Substitutions in a minibinder for a psyllid protein

The binder covers a largely hydrophobic face of its target, the platelet-activating factor acetylhydrolase IB subunit beta-like protein from Psyllidae. One binder strand pairs with an exposed target strand, and a binder helix lies across the neighboring strands and helices.

Target sequence: MSQHEQHLLLAKESEPDVIFIGDTVLNYLGQTQTWRELFEPLHCINFSIGFEKIQNTLWRIEDGILDNIKPKVVVILVGSNNVSDSPENIADGIIELVRVVQSKLPSAYIVLTELLPRGRNRNPLWEKFFAVNKLLK

Starting binder sequence: SSEKIKKLAKELEKEAKEKFGLSENISVSMEPKEFDDGIEVLLISVEDDDDDDDDIYYFLVFFAASFIKKFLKDKKKN

Backbone model:
């Protein structure tokens, strides 16, 4: 059973107050003792799947992971794997994802995290993420 | 509303910087942002001049948990 299929089943059987939608960074968070100590008591479900691009995450939402839940808060961090896209296309994709989430969950409050720095030194990917974050502001 | 969220976010930002000892080279802000179609998000921005600093990760984790906990508590009162 794929992670997405597991998430679909979990969404049908749970009443989360908080969900996380993301890719590699948020998926890693969900595997930590910190997650178990800080987020599980808040009735959180982590729908993040590693290595996804924004379009993969949009497809999962359209396939129904949000259809049977009414969370109060949605935490979003996506776009870190869209490395071949322009900063403008990444920002537009992030904003589109926010719009789709809000449309499916009209009562939820959305917490959107900017792209986090990647790599030890300034490099073209770092500059791309900085440009995306400037467009999100 | 939006002003209450801004105040809460600012208080949590200060607490997290003090608790985790974040360096002065890390810039963190948490502000309500309204997109053109009227959708409001809480936008978390982190800028760090240090290219090997796990403190950003721990700050985000602590802040998210604390903000969510307080936000859910306020929702119960309303």
């Amino acid at each position: 059973m794929s992670q997405h299929e597991q998430h679909l089943l979990l969404a049908k059987e749970s009443e989360p107050d908080v969900i996380f939608i993301g890719d590699t960074v948020l998926n890693y968070l969900g595997q930590t003792q910190t997650w178990r100590e800080l987020f599980e008591p808040l009735h959180c479900i982590n729908f993040s799947i590693g290595f996804e691009k924004i379009q993969n995450t949009l497809w999962r939402i359209e396939d129904g992971i949000l259809d049977n839940i009414k969370p109060k808060v949605v935490v979003i961090l996506v776009g870190s794997n869209n490395v071949s896209d322009s900063p403008e296309n990444i920002a537009d994709g992030i904003i589109e994802l926010v719009r789709v989430v809000q449309s499916k969950l009209p009562s939820a409050y959305i917490v959107l995290t900017e792209l986090l720095p990647r790599g030890r030194n300034r490099n073209p990917l770092w500059e791309k993420f900085f440009a995306v974050n400037k467009l999100l502001k | 509303s939006s002003e209450k969220i801004k105040k809460l976010a600012k208080e949590l930002e200060k607490e997290a910087k003090e608790k985790f000892g974040l360096s002065e080279n890390i810039s963190v802000s948490m502000e309500p942002k309204e997109f053109d179609d009227g959708i409001e998000v809480l936008l978390i921005s982190v800028e760090d001049d240090d290219d090997d600093d796990d403190d950003i990760y721990y700050f985000l984790v602590f802040f998210a948990a604390s903000f969510i906990k307080k936000f859910l508590k306020d929702k119960k009162k309303n």

All structures and outcomes here are computed, not measured, so the effects on binding are predictions that no experiment has tested. Each step makes substitutions in the reference, meaning the best design so far, and is compared with it.

Step 1. Q: Binder A64, in the interface helix, touches target F39. What does A64I do? A: The design is more likely to bind, by the model, and becomes the reference. Isoleucine reaches target F20 and V75 as well as F39, probably filling hydrophobic space that alanine leaves empty.

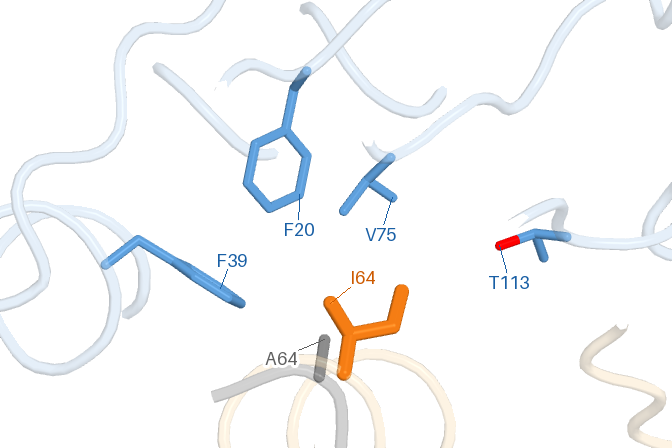
A64I near target F20, F39, V75 and T113, with the old side chain gray, the new one orange and target residues blue. The close-ups each come from a single predicted structure, whose polar contacts are dashed; only those that persist from model to model count as bonds in the text.

Step 2. Q: Binder E40, in the pairing strand, hydrogen-bonds to target Y109. In the helix, L60 contacts target T113 and L116, and I68 contacts target V18, F20, F39 and L42. What follows from E40D, L60V and I68Q? A: The model makes binding far less likely, so the reference stays. D40 loses Y109, V60 only grazes L116, and Q68 trades its hydrophobic partners for target V73. Shorter side chains and a polar amide in a greasy site could all contribute.

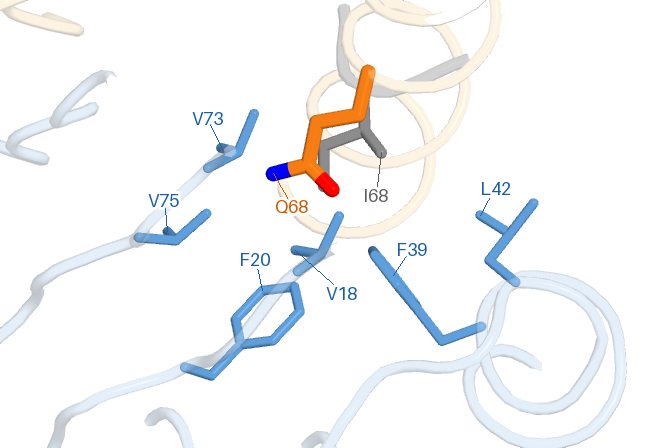
I68Q amid target V18, F20, F39, L42, V73 and V75.

Step 3. Q: Binder strand residue V46 and helix residue F62 have no steady target partner, D53 brushes target R118, and L60 contacts target T113 and L116. How do V46Y, D53E, L60M and F62H fare? A: This design is far more likely to bind, by the model, and all four carry forward. Y46 lies against target L115, L116, P117 and F130, hydrogen-bonds to N133 and the L115 backbone, and bonds through its own backbone to E114 and K137. E53 meets target P117, H62 meets target L38, and M60 keeps leucine's partners. Tyrosine's large ring and polar tip suit this mixed surface, though no substitution is tested alone.

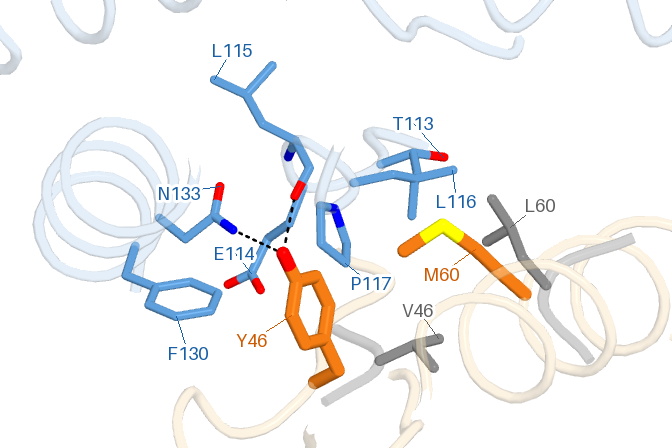
V46Y and L60M beside target T113, E114, L115, L116, P117, F130 and N133.

Step 4. Q: Binder I5, in the first helix, touches target Y109. Binder L42 contacts target Y109 and V111 and pairs with the target strand, while I64 meets target F20, F39 and V75. What about I5L, L42I and I64V? A: Predicted binding becomes far less likely, and none is kept. I42 preserves its contacts, but L5 leaves Y109, V64 loses F39, and binder E40 also loses Y109. These conservative swaps may loosen a close fit, with the blame undivided.

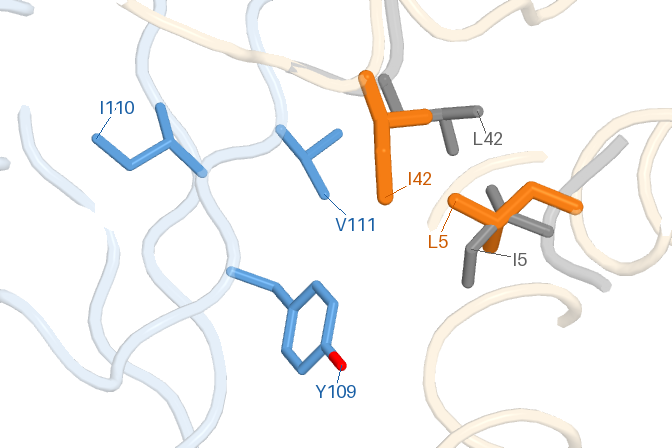
L42I and I5L with target Y109, I110 and V111.

Step 5. Q: Binder loop residue D49 and helix residue D54 lack steady target contacts, while F71 in the helix rests on target V73 and Y109. What comes of D49P, D54E and F71Y? A: By the model, the result is more likely to bind, and it becomes the reference. P49 sits against target W126 and F130, with a backbone hydrogen bond to W126. Y71 keeps the same partners, and E54 has none. Proline plausibly helps by stiffening the loop and covering aromatic rings, but its share is not isolated.

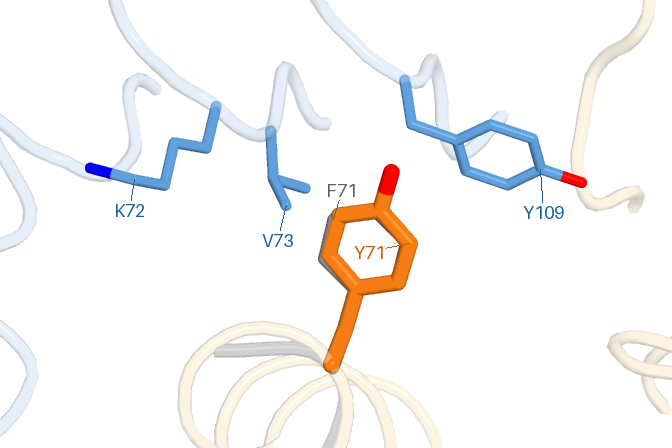
F71Y next to target K72, V73 and Y109.

Step 6. Q: In the binder's loops, D37 forms a salt bridge with target R99, P49 touches target W126 and F130, and D50 forms a salt bridge with target R122. What do D37P, P49D and D50E do? A: They leave the design less likely to bind, by the model, and are dropped. All three positions lose steady contact, although binder D36 takes over the R99 bridge. The result fits a useful role for P49 without proving it.

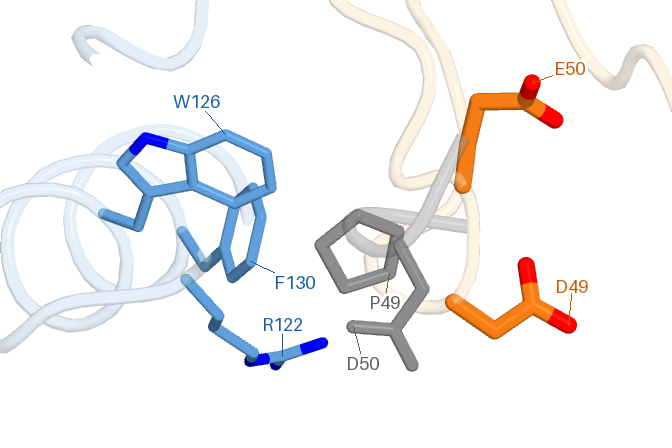
P49D and D50E near target R122, W126 and F130.

Step 7. Q: Binder loop residue D52 only skims target R120. Does D52S matter? A: The modeled likelihood of binding is about the same, and the reference stands. Serine just brushes target P117, suggesting that this peripheral position needs no charge.

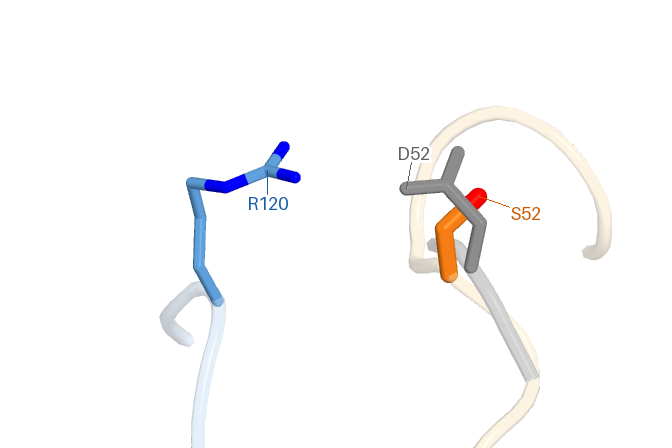
D52S with target R120.

Step 8. Q: Binder helix residue I56 leans on target P117. What is the effect of I56L? A: The variant is less likely to bind, by the model, so isoleucine stays. Leucine still touches P117, and binder Y46 even gains contact with target E114. The contacts do not explain the decline.

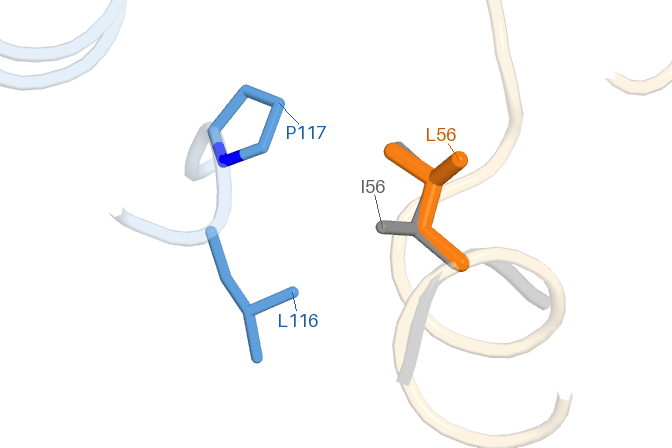
I56L beside target L116 and P117.

Step 9. Q: Binder K75, late in the interface helix, lies against target K72. How does K75L compare? A: Binding is about equally likely in the model, and the reference is unchanged. Leucine also touches K72, so the contact probably relies on carbon atoms more than charge.

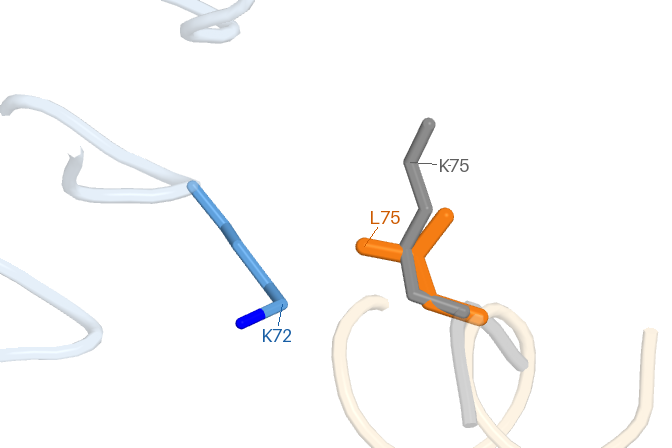
K75L next to target K72.

Step 10. Q: Binder loop residue D36 has no steady partner. In the helix, Y57 contacts target V25 and L116, and V61 contacts target L29 and F39. What happens with D36E, Y57F and V61T? A: The model sees little change in the chance of binding, and none carries forward. F57 adds target Y28 and L29, T61 keeps valine's partners, and E36 finds none. Binder I64 and I68 lose target F20, so gains and losses may cancel.

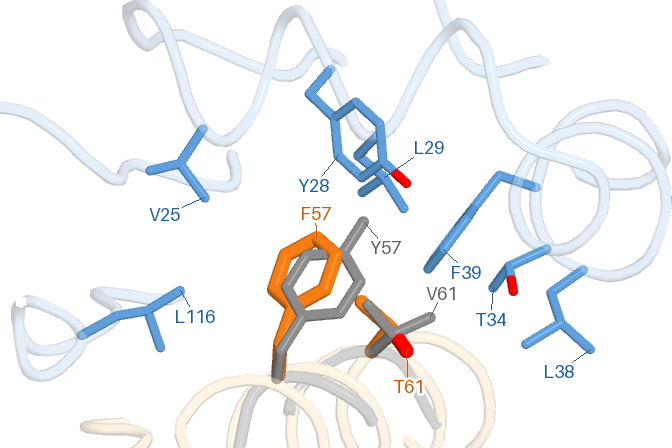
Y57F and V61T among target V25, Y28, L29, T34, L38, F39 and L116.

Step 11. Q: Binder V61 touches target L29 and F39. What does V61T do alone? A: The design is about as likely to bind as before, by the model, and valine stays. Threonine holds both contacts, presumably because it shares valine's branched shape.

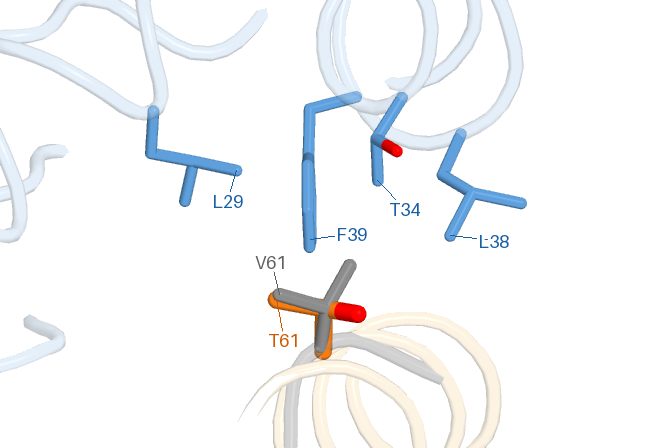
V61T with target L29, T34, L38 and F39.

Step 12. Q: In the pairing strand, binder I44 contacts target V111 and T113, and S45 touches target E114. Binder Y71 rests on target V73 and Y109. What results from I44L, S45K and Y71V? A: By the model, binding is far less likely, and all are discarded. L44 keeps its backbone pairing but loses V111, K45 adds contact with target K137, and V71 retains its partners. Binder E40 and L42 both lose Y109. Poorer strand packing, neighboring positive charges or the missing ring could each be responsible.

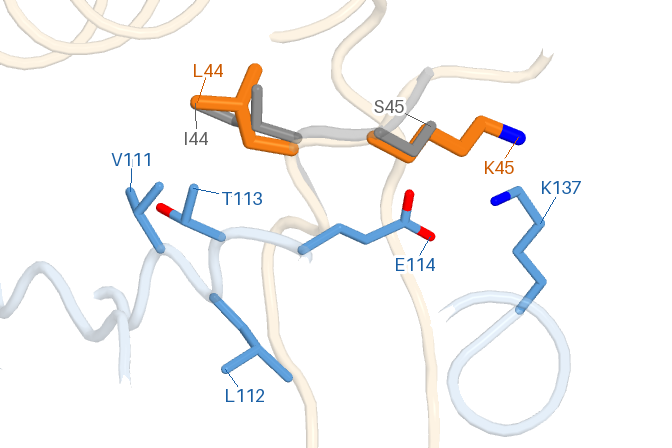
I44L and S45K along target V111, L112, T113, E114 and K137.

Step 13. Q: Binder Y57 meets target V25 and L116. How does Y57F fare by itself? A: The predicted chance of binding hardly moves, and the reference holds. Phenylalanine keeps both partners and adds target L29, suggesting that the hydroxyl is dispensable.

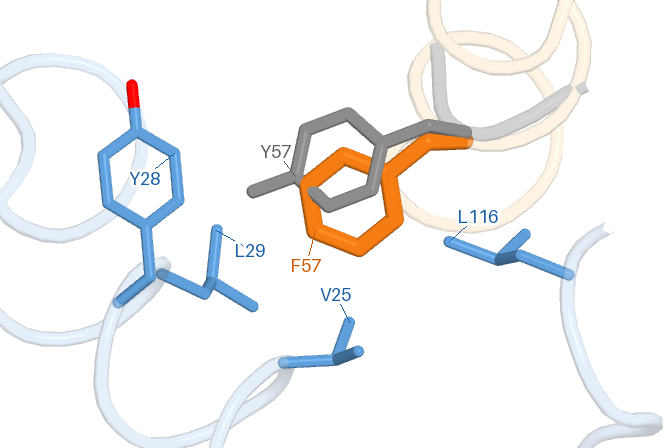
Y57F near target V25, Y28, L29 and L116.

Step 14. Q: Binder F35, in the first strand, contacts target I95 and L112. What does F35I bring? A: The variant is no more or less likely to bind, by the model, and is not adopted. Isoleucine keeps L112 and exchanges I95 for target V98. This patch apparently accepts either hydrophobic shape.

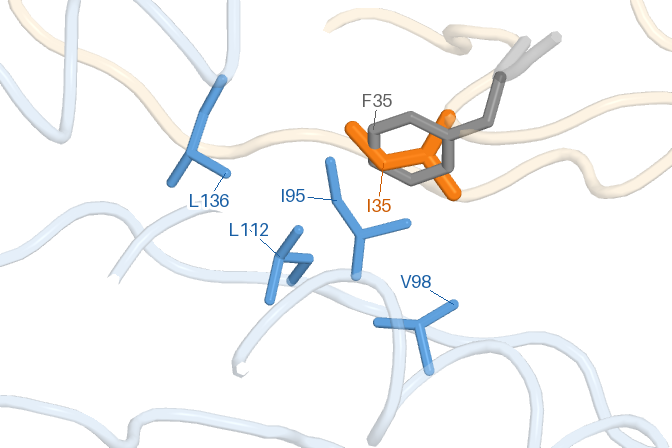
F35I with target I95, V98, L112 and L136.

Step 15. Q: Binder strand residue L43 touches target L112. In the loop, D50 forms a salt bridge with target R122, and D52 grazes target R120. What about L43I, D50N and D52L? A: The model rates binding about as likely, leaving the reference in place. I43 shifts to target E114 and L136, N50 loses the bridge, and L52 still grazes R120. A new salt bridge from binder E47 to target K137 may compensate.

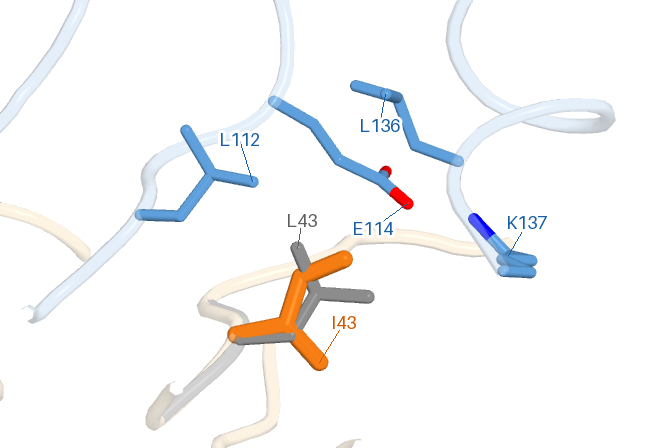
L43I beside target L112, E114, L136 and K137.

Step 16. Q: Binder D36 makes no steady target contact. What does D36E do on its own? A: The modeled likelihood of binding is essentially unchanged, and aspartate stays. Glutamate keeps the charge and also finds no partner, which probably accounts for the tie.

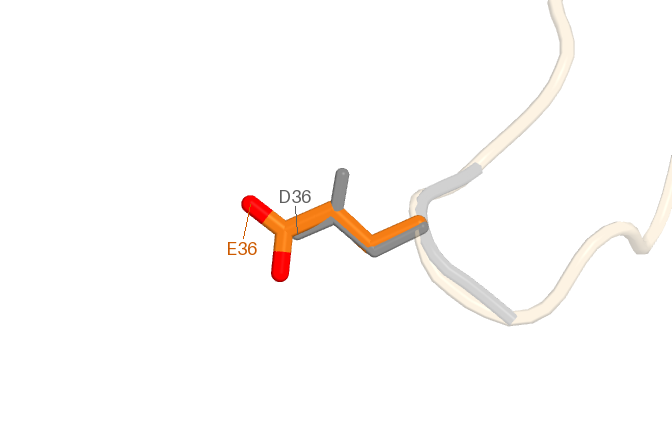
D36E, with no target residue close enough to draw.

Step 17. Q: Binder helix residue E53 lies against target P117. What follows from E53Q? A: Binding remains about as likely, by the model, and the substitution is not kept. Glutamine retains P117 and hydrogen-bonds to the target G119 backbone, so the charge appears unnecessary.

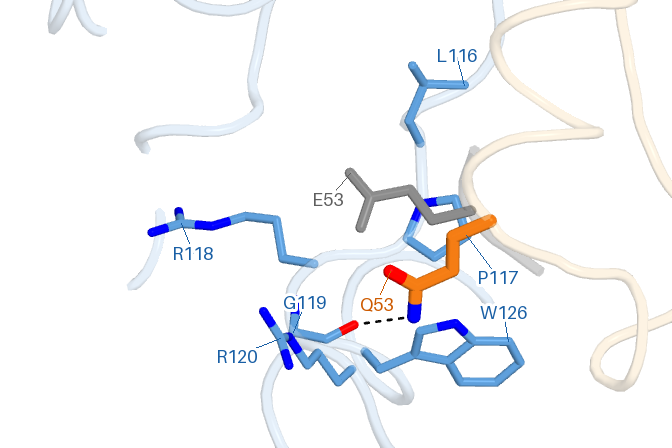
E53Q near target L116, P117, R118, G119, R120 and W126.

The best design is the one from step 5, carrying V46Y, D49P, D53E, D54E, L60M, F62H, A64I and F71Y. By the model, it is far more likely to bind than the starting design.

Final binder sequence: SSEKIKKLAKELEKEAKEKFGLSENISVSMEPKEFDDGIEVLLISYEDPDDDEEDIYYFMVHFIASFIKKYLKDKKKN

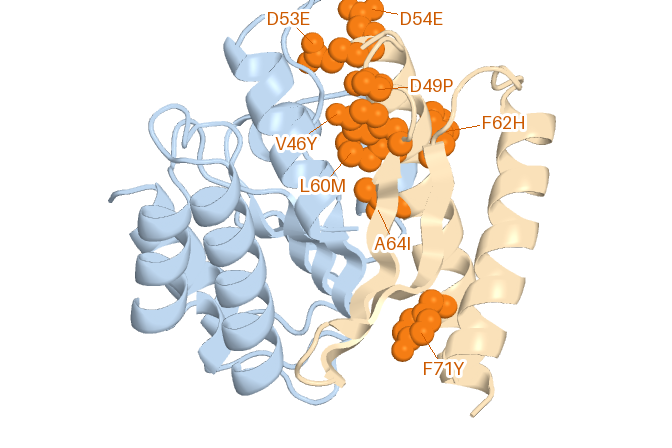
The final complex, with the target pale blue, the binder pale orange and side chains that differ from the start as orange spheres.

The predictions favor a binder that pairs its strand with target I110, L112 and E114 through binder L42 and I44, and lays hydrophobic helix residues alongside. Isoleucine at binder 64, facing target F20, F39 and V75, is the one gain shown in isolation, and binder 56 favors isoleucine over leucine. Binder M60, I68 and an aromatic residue at 71 belong to the same helix face. Tyrosine at binder 46 and proline at 49 extend the interface toward target P117, N133, W126 and F130, although both arrive with other substitutions.

The predictions tolerate the conservative swaps tried at binder 35, 36, 53, 57 and 61, and the loss of charge at 52 and 75. They disfavor combinations that shrink the helix's interface side chains, put a polar group at binder 68 or reshape binder 42 and 44. Every large predicted decline also loses the hydrogen bond from binder E40 to target Y109, which makes that contact worth preserving even though its own contribution is untested.